# Nanobody variants against the glucose-specific IIA component

The target is the glucose-specific IIA component of the phosphotransferase system (PTS) from Bacillota. Its binding site is a largely hydrophobic patch of strands, bordered by loops, a helix and several charged side chains.

Target sequence: MFGLFKKKEVIKEVMVNAICEGLVVPIEQVPDRVFANKTLGDGVGFILDQDTIFAPCDGEIIMLAGTYHALGLRLKNGAEILIHIGLDTVYLNGQGLKPKVKKGDFVKQGQQLLEIDRRLMKEKKIDLTTPLLLTTNEEYRLTMIKNNGTVNIIHEPILKIERI

Starting nanobody (VHH) sequence: EVQLVESGGGLVQPGGSLTLSCAASGFTFRFAPMAWYRQAPGKKRELVAGINFFLVTEYMDSVKGRFTISRDNAKNSVYLQMNSLRAEDTAVYYCARLRSLLTFEYDTVSSWGQGTLVTVSS

Modelled complex:
Amino acid sequence: MFGLFKKKEVIKEVMVNAICEGLVVPIEQVPDRVFANKTLGDGVGFILDQDTIFAPCDGEIIMLAGTYHALGLRLKNGAEILIHIGLDTVYLNGQGLKPKVKKGDFVKQGQQLLEIDRRLMKEKKIDLTTPLLLTTNEEYRLTMIKNNGTVNIIHEPILKIERI
Amino acid sequence: EVQLVESGGGLVQPGGSLTLSCAASGFTFRFAPMAWYRQAPGKKRELVAGINFFLVTEYMDSVKGRFTISRDNAKNSVYLQMNSLRAEDTAVYYCARLRSLLTFEYDTVSSWGQGTLVTVSS
Repeated sequence: MFGLFKKKEVIKEVMVNAICEGLVVPIEQVPDRVFANKTLGDGVGFILDQDTIFAPCDGEIIMLAGTYHALGLRLKNGAEILIHIGLDTVYLNGQGLKPKVKKGDFVKQGQQLLEIDRRLMKEKKIDLTTPLLLTTNEEYRLTMIKNNGTVNIIHEPILKIERI
Repeated sequence: EVQLVESGGGLVQPGGSLTLSCAASGFTFRFAPMAWYRQAPGKKRELVAGINFFLVTEYMDSVKGRFTISRDNAKNSVYLQMNSLRAEDTAVYYCARLRSLLTFEYDTVSSWGQGTLVTVSS
């Protein structure tokens, strides 16, 4: 069977980079109690300075909400992360959110995931603070690399997620 | 403890309709992904439909357009509306709670109900 030699590598840890230039903030500072209380998992919030959300790591798109406001990514080590585009954005019913991927796609770090119509968001007074969080916290451990400050490039490491 | 109690199964003719209900207790229902699975005699248990916190739904191909999953977080309940029933829909239907927040994979089921029998027969 070809390839078995390469399959013996065990990916224990994955670096999760920024999704956009802007700011990263502690999850506790996201102005939504469900996210800030870590009800759905631990992570960070991003304040977006760009119109595009980029893949923070290699992985598979395992969930995309029909209203495009939330997407799930499975990492190479099996961990699952949620990226929730803005706050209360389910109520836009997909307006101003244009996915560049679909469920089942494999993506590479830095690949475009979704475009945001920031003019529409401003008109509707949408808070674009975007949580990124680990949802598989019983099997995986999250270590903060940077949870507060300016993000100047999307290759900047933000989190490490490793198998327990 | 977690309890999932299914109801609404029964005997129905082909083309008929049934509504299955699952009453849940013992956990914070609002955040938990929920699913309906089914198992026909001699077959493996298979996902029929799932619904998560974000109201993202998933359906097996053979039931798309005929079945609708929904949830009522105020009543801690999940429902399966089954229309245009066929003989191949005959199975025991199980309510399931999932540990995965984002997907409805069998390996992530954390709790099962006892099941309710649906028989589609002319």

All structures and binding effects described here are computed, and none is measured. Numbering is sequential along each chain, without an antibody scheme. Each variant is compared with the parent sequence, meaning the best design so far.

## F53M/S100N

Predicted affinity rises with F53M/S100N, which becomes the parent sequence. In CDR2, Met53 rests against target Leu40, as phenylalanine did. In CDR3, Asn100 gives up serine's hydrogen bond to target Glu80, while neighboring Arg99 gains a salt bridge to target Glu138. The contacts do not reveal which edit helps.

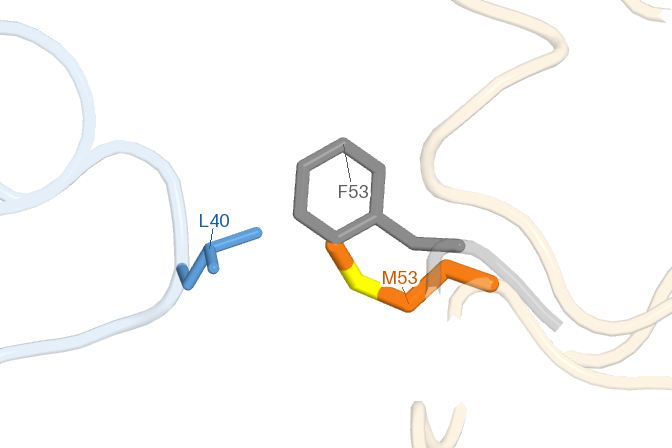
F53M beside target Leu40, with the old side chain gray, the new one orange and the target blue. Here and below, any dashes link polar atoms that lie close in one sampled model; the description keeps to bonds found in a majority of the models.

## L102F/D107E

L102F/D107E scores above the parent sequence, and both CDR3 edits carry forward. Where Leu102 meets only target Ile62, Phe102 spreads across Ile62, Met63, Gly72, Glu80, Ile81 and Leu82. Binder position 107 makes no lasting contact either way, so the flat ring covering the strands is the likelier cause.

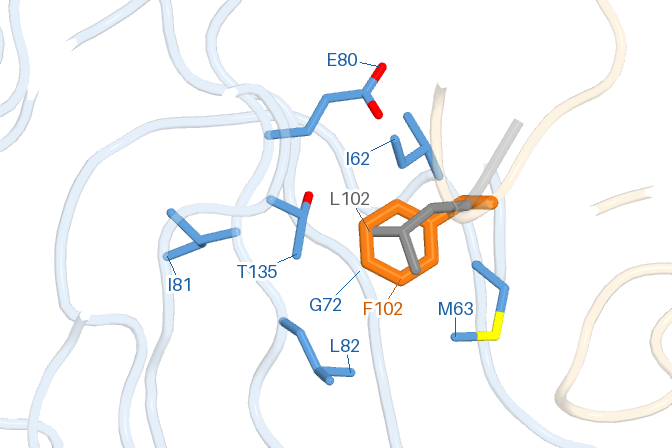
L102F among target Ile62, Met63, Gly72 and Leu82.

## F54M/R99H/L101Y

The calculation strongly disfavors F54M/R99H/L101Y and yields no reliable pose. In the parent sequence, CDR2 Phe54 lies against target Met63, Ala70 and Leu82, while CDR3 Arg99 pairs with target Glu139 and Leu101 meets target Thr135. Disturbing any of these could be responsible.

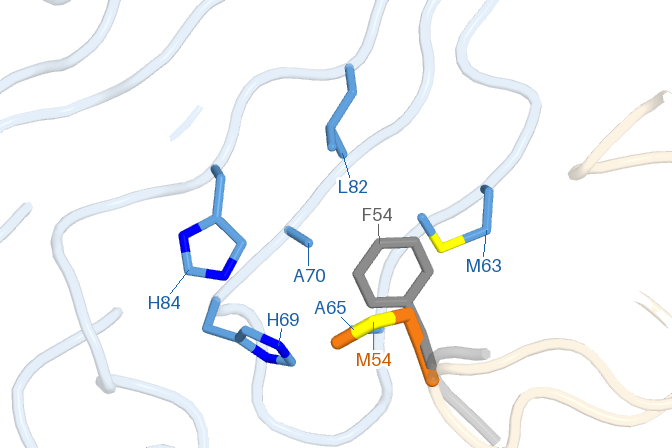
F54M overlaid on the parent pose, near target Met63, Ala70 and Leu82.

## E58G/F102R

Predicted affinity falls steeply with E58G/F102R. CDR2 Glu58 only grazes target Lys103 beforehand, whereas binder Phe102 covers mostly nonpolar surface, where arginine's charge would be costly to bury. This remains an inference, since the variant cannot be placed with confidence.

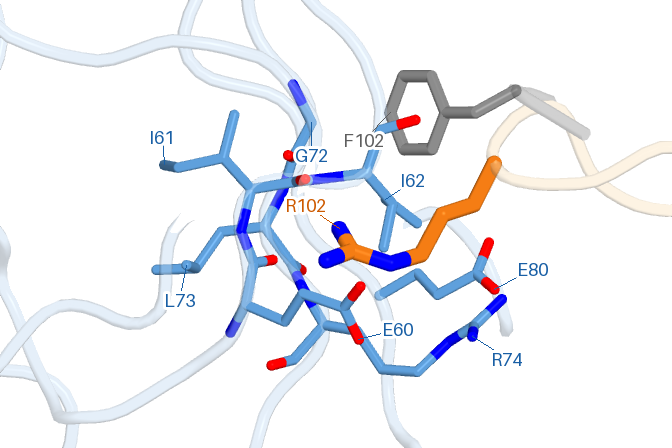
F102R overlaid on the parent pose, near target Ile62, Arg74 and Glu80.

## N52V/F54D

N52V/F54D scores far below the parent sequence. In CDR2, Val52 loses a faint contact with target Met63, and Asp54 leaves the ring's hydrophobic site, merely brushing target Val90. The binder shifts, losing packing at Phe31, Met53 and Thr103, and new salt bridges from its Arg30 to target Asp32 and Asp88 do not compensate. A carboxylate probably suits that site poorly.

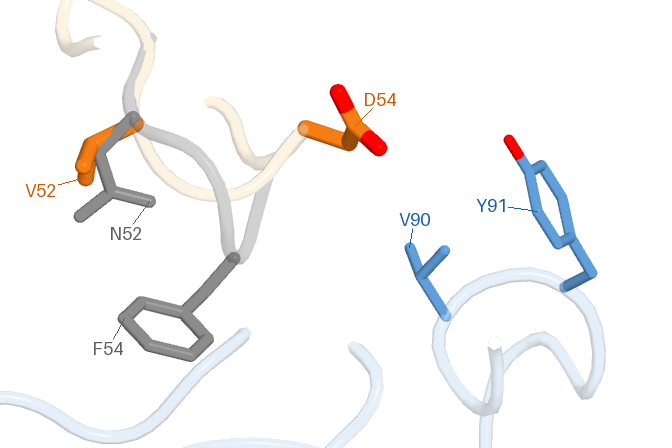
N52V/F54D near target Val90 and Tyr91, with the old binder laid onto the new pose.

## M53T/F54L/N100R

M53T/F54L/N100R is heavily disfavored. The shorter Thr53 hardly reaches target Leu40, and Leu54 trades target Met63 and Ala70 for Leu40 while keeping Leu82. Binder Phe31 and Thr103 also lose packing. Arg100 adds a salt bridge to target Glu139, apparently too little to offset the lost hydrophobic contact.

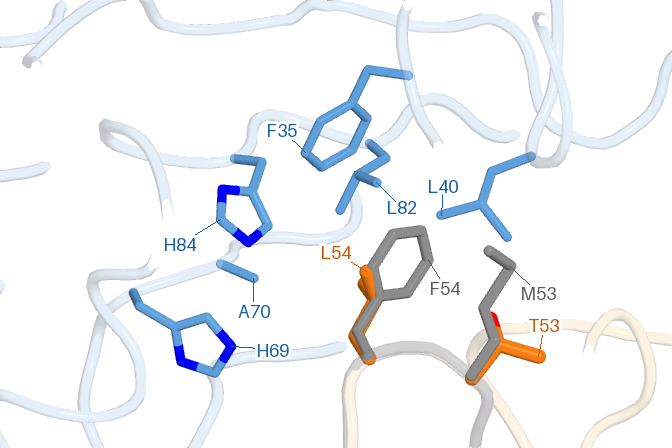
M53T/F54L near target Leu40, Ala70 and Leu82, with the old binder laid onto the new pose.

## R30S/R99N/F102R

With R30S/R99N/F102R, predicted affinity falls sharply and no dependable pose emerges. The edits replace CDR1 Arg30, which skims target Val34, remove the charge paired with target Glu139, and again put arginine in place of binder Phe102. Suspicion of that last edit grows, though it is not isolated.

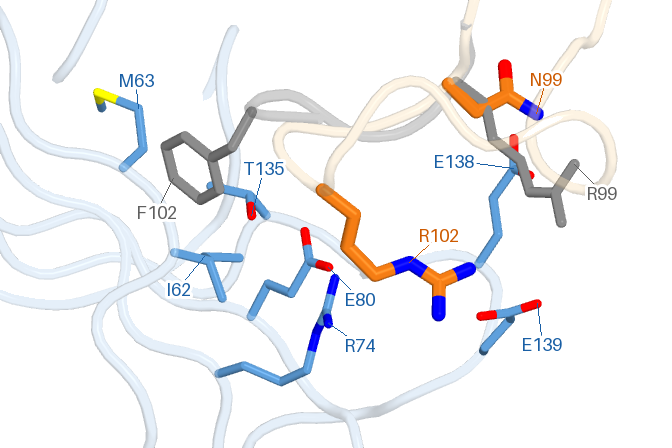
R99N/F102R overlaid on the parent pose, near target Ile62, Glu80 and Glu139.

## L101H/T103V/E105W

L101H/T103V/E105W scores far below the parent sequence. Three CDR3 interactions fade to glancing contacts: position 101 with target Thr135, 103 with target Ile62, and the salt bridge from 105 to target Arg74. Tryptophan cannot replace glutamate's charge, and histidine is more polar than leucine. Contacts gained elsewhere do not make up the difference.

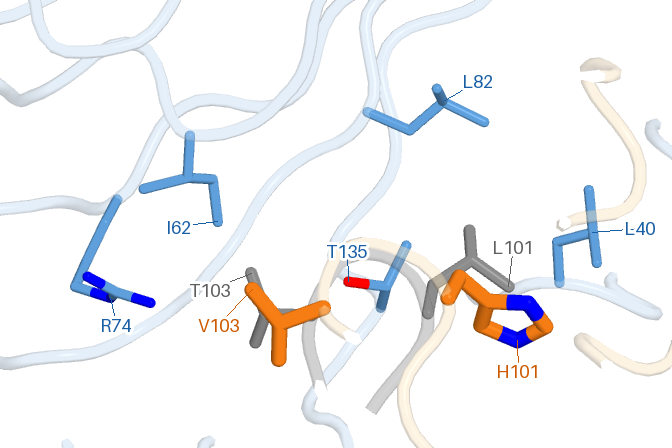
L101H/T103V with target Leu40, Ile62, Arg74 and Thr135.

## N100S/F102L

The calculation disfavors N100S/F102L. Ser100 recovers its hydrogen bond to target Glu80 and binder Leu101 regains target Leu40, but Leu102 covers only target Ile62 and Met63. Reduced coverage of the strands seems to outweigh those gains.

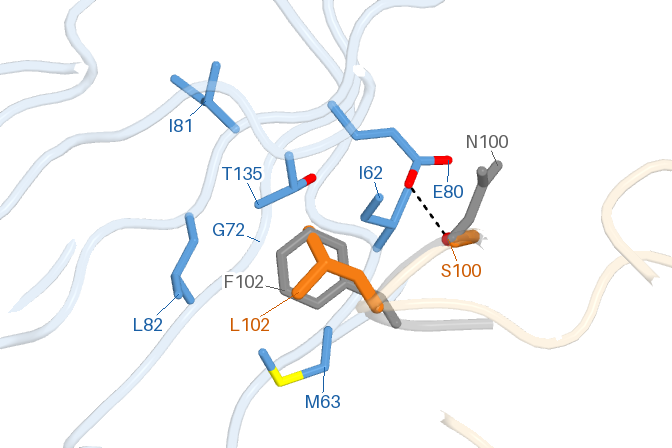
N100S/F102L with target Ile62, Met63, Glu80 and Leu82.

## M53W/N100L

M53W/N100L brings a large fall in predicted affinity. Trp53 still leans on target Leu40, and Leu100 scarcely meets target Thr135 and Thr136. Farther along CDR3, Thr103 loses target Ile62 and Glu105 loses its bridge to target Arg74. The added bulk may alter how the loops sit.

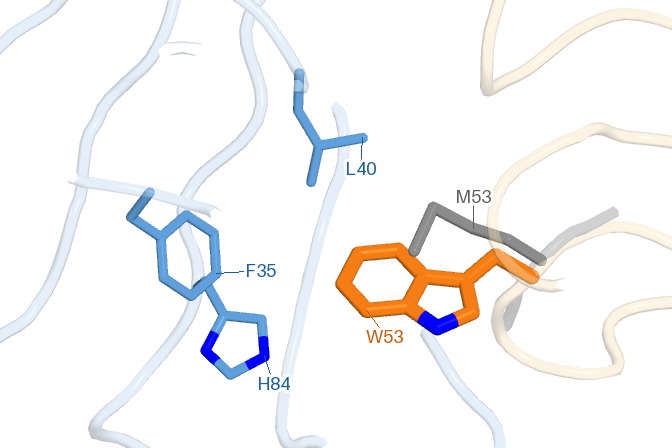
M53W beside target Phe35, Leu40 and His84.

## N52Y/F54S

N52Y/F54S is strongly disfavored, and its bound arrangement is uncertain. Serine is too small and polar to replace the ring against target Met63, Ala70 and Leu82. Tyrosine may also crowd the spot where binder Asn52 lightly touches target Met63.

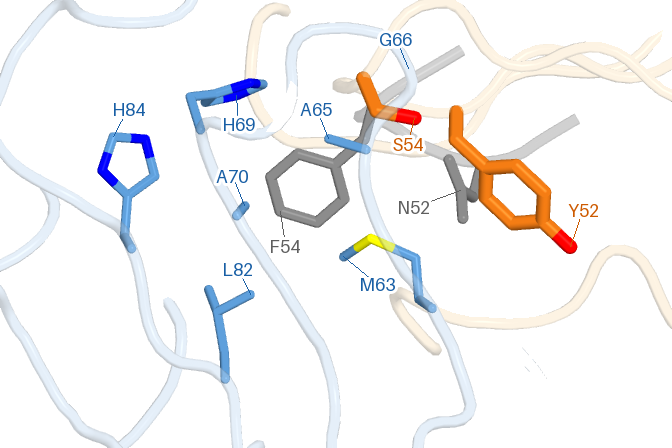
N52Y/F54S with target Met63, Ala70 and Leu82.

## R30E/P33A/F102L

R30E/P33A/F102L scores about level with the parent sequence, which is retained. Neither new CDR1 residue holds a target contact, and Leu102 keeps only target Met63. Binder Phe54, Asn100 and Leu101 gain contacts with target His84, Glu80 and Leu40, respectively, perhaps offsetting the missing ring.

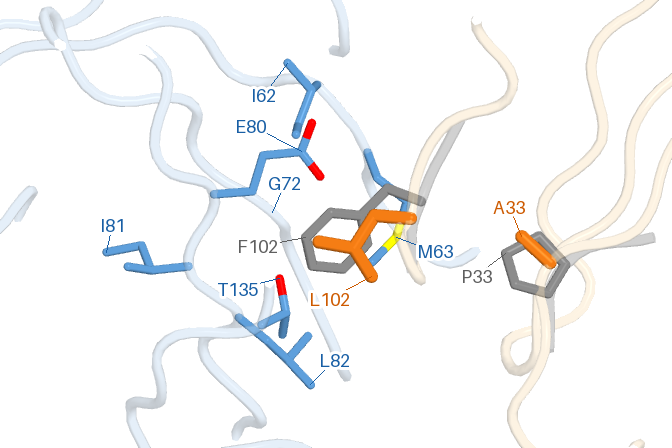
P33A/F102L with target Ile62, Met63 and Leu82.

## R99K/N100S/T103V

Predicted affinity is essentially unchanged by R99K/N100S/T103V, and the edits are not kept. Lys99 preserves the salt bridge to target Glu139, Val103 meets target Ile62 like the similarly shaped threonine, and Ser100 hydrogen-bonds to target Glu80. Conserving charge and shape appears sufficient here.

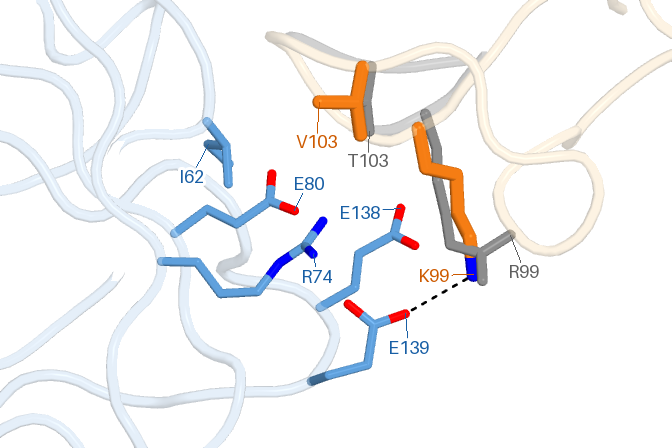
R99K/T103V with target Ile62, Glu138 and Glu139.

## F31Y/F102L

F31Y/F102L scores below the parent sequence. In CDR1, Tyr31 keeps phenylalanine's contacts with target Val34, Thr39 and Leu40. Leu102 retreats to target Ile62 and Met63, the more visible loss, although a cost from tyrosine's hydroxyl cannot be excluded.

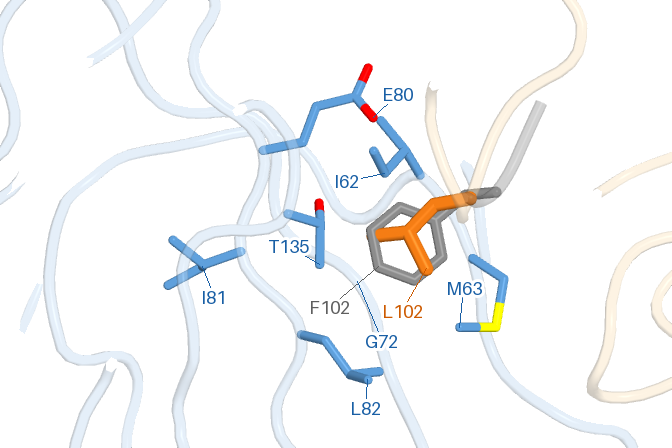
F102L among target Ile62, Met63, Gly72 and Leu82.

## N100S/T108S

The calculation is largely indifferent to N100S/T108S, so the parent sequence stays. CDR3 position 108 has no persistent target contact with either residue. Ser100 again bonds to target Glu80 without evident benefit, possibly because the bond only replaces others made with water.

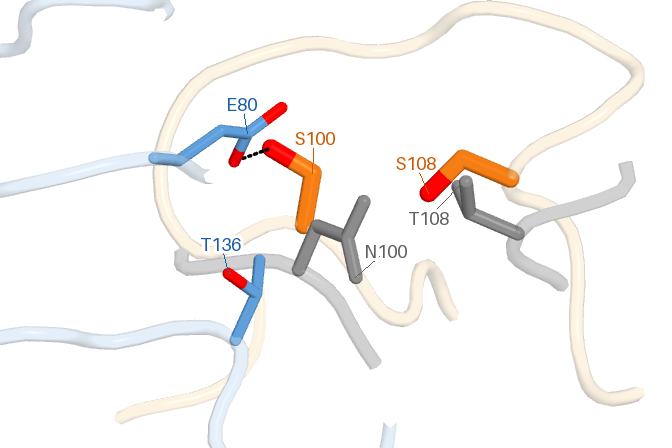
N100S/T108S with target Glu80 and Thr136.

## P33A/F54W/N100S

Predicted affinity rises with P33A/F54W/N100S, and this variant becomes the parent sequence. Trp54 retains target Met63, Ala70 and Leu82 and extends to Ala65. Ser100 bonds to target Glu80, binder Leu101 regains target Leu40, and Ala33 makes no stable contact. Since P33A and N100S each appear in neutral variants, the larger ring is the most plausible contributor, though it is not tested alone.

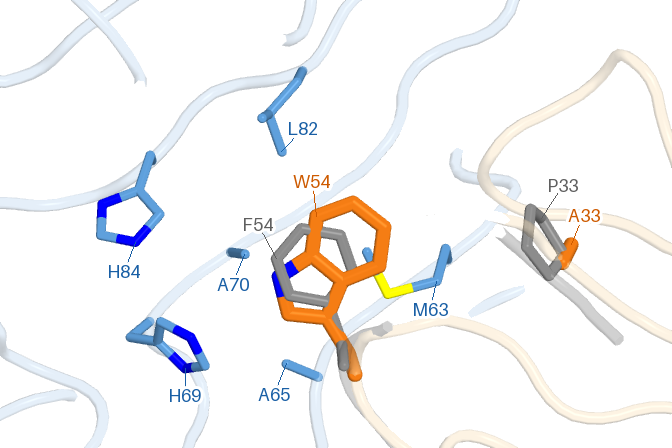
P33A/F54W with target Met63, Ala65, Ala70 and Leu82.

## W54V/R99H/T103Y

W54V/R99H/T103Y scores far below the parent sequence and gives no trustworthy pose. Valine is probably too short to span tryptophan's site. His99 also gives up most of the positive charge near target Glu138 and Glu139, and Tyr103 may be too bulky against target Ile62.

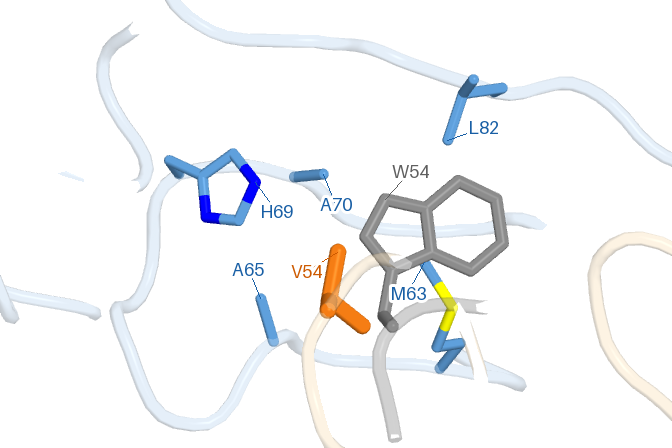
W54V overlaid on the parent pose, near target Met63, Ala65, Ala70 and Leu82.

## N52F/L101K/F102Y

Predicted affinity falls greatly with N52F/L101K/F102Y. With the pose unresolved, explanations are tentative. Lys101 brings a charge to where leucine meets target Leu40 and Thr135, Tyr102 adds a hydroxyl to a closely packed ring, and Phe52 adds bulk near target Met63.

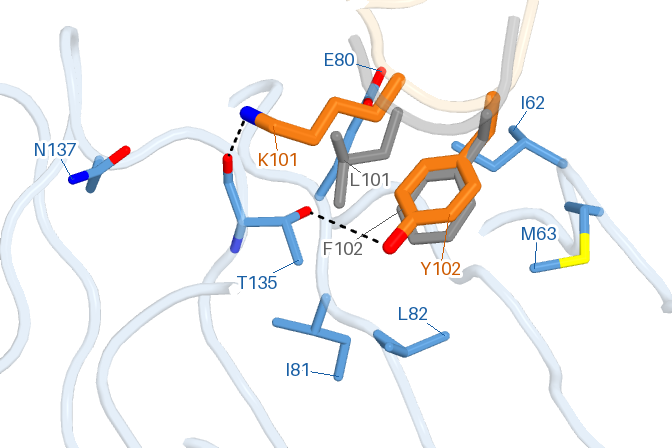
L101K/F102Y with target Ile62, Glu80, Leu82 and Thr135.

## The design carrying P33A/F53M/F54W/L102F/D107E

The best design overall is the P33A/F54W/N100S variant, which inherits F53M, L102F and D107E and returns position 100 to its starting serine. It scores far above the start, and its interface is predicted with confidence.

Final sequence: EVQLVESGGGLVQPGGSLTLSCAASGFTFRFAAMAWYRQAPGKKRELVAGINMWLVTEYMDSVKGRFTISRDNAKNSVYLQMNSLRAEDTAVYYCARLRSLFTFEYETVSSWGQGTLVTVSS

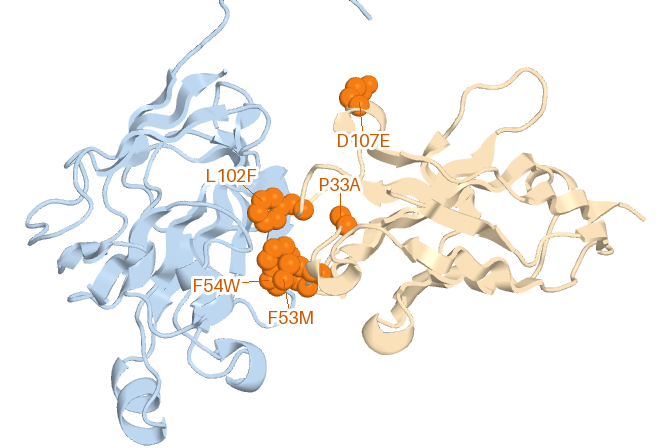
The final complex, with the target pale blue, the binder pale orange and side chains that differ from the start as orange spheres.

## What this target wants from a binder

The predictions favor two aromatic side chains over the target's strands. At binder position 54, tryptophan or phenylalanine covers target Met63, Ala70 and Leu82, with tryptophan in the best design. At 102, phenylalanine reaches from target Ile62 to Leu82, while variants returning to leucine at best break even. Because edits always come in groups, these preferences are inferred from patterns.

Around that core, the favored binder sets hydrophobic Phe31, Met53 and Leu101 against target Leu40, Val56 against target Met63, and a small branched residue at 103 against target Ile62. At the rim, binder Glu58 and Glu105 pair with target Lys103 and Arg74, and arginine or lysine at 99 suits the acidic loop around target Glu139. Serine and asparagine both serve at binder position 100.

The calculation disfavors variants with a nonaromatic residue at 54, a positive charge at 101 or 102, or bulky replacements at 52, 100, 103 or 105. Extra salt bridges do not rescue predicted affinity in the variants that lose central hydrophobic packing.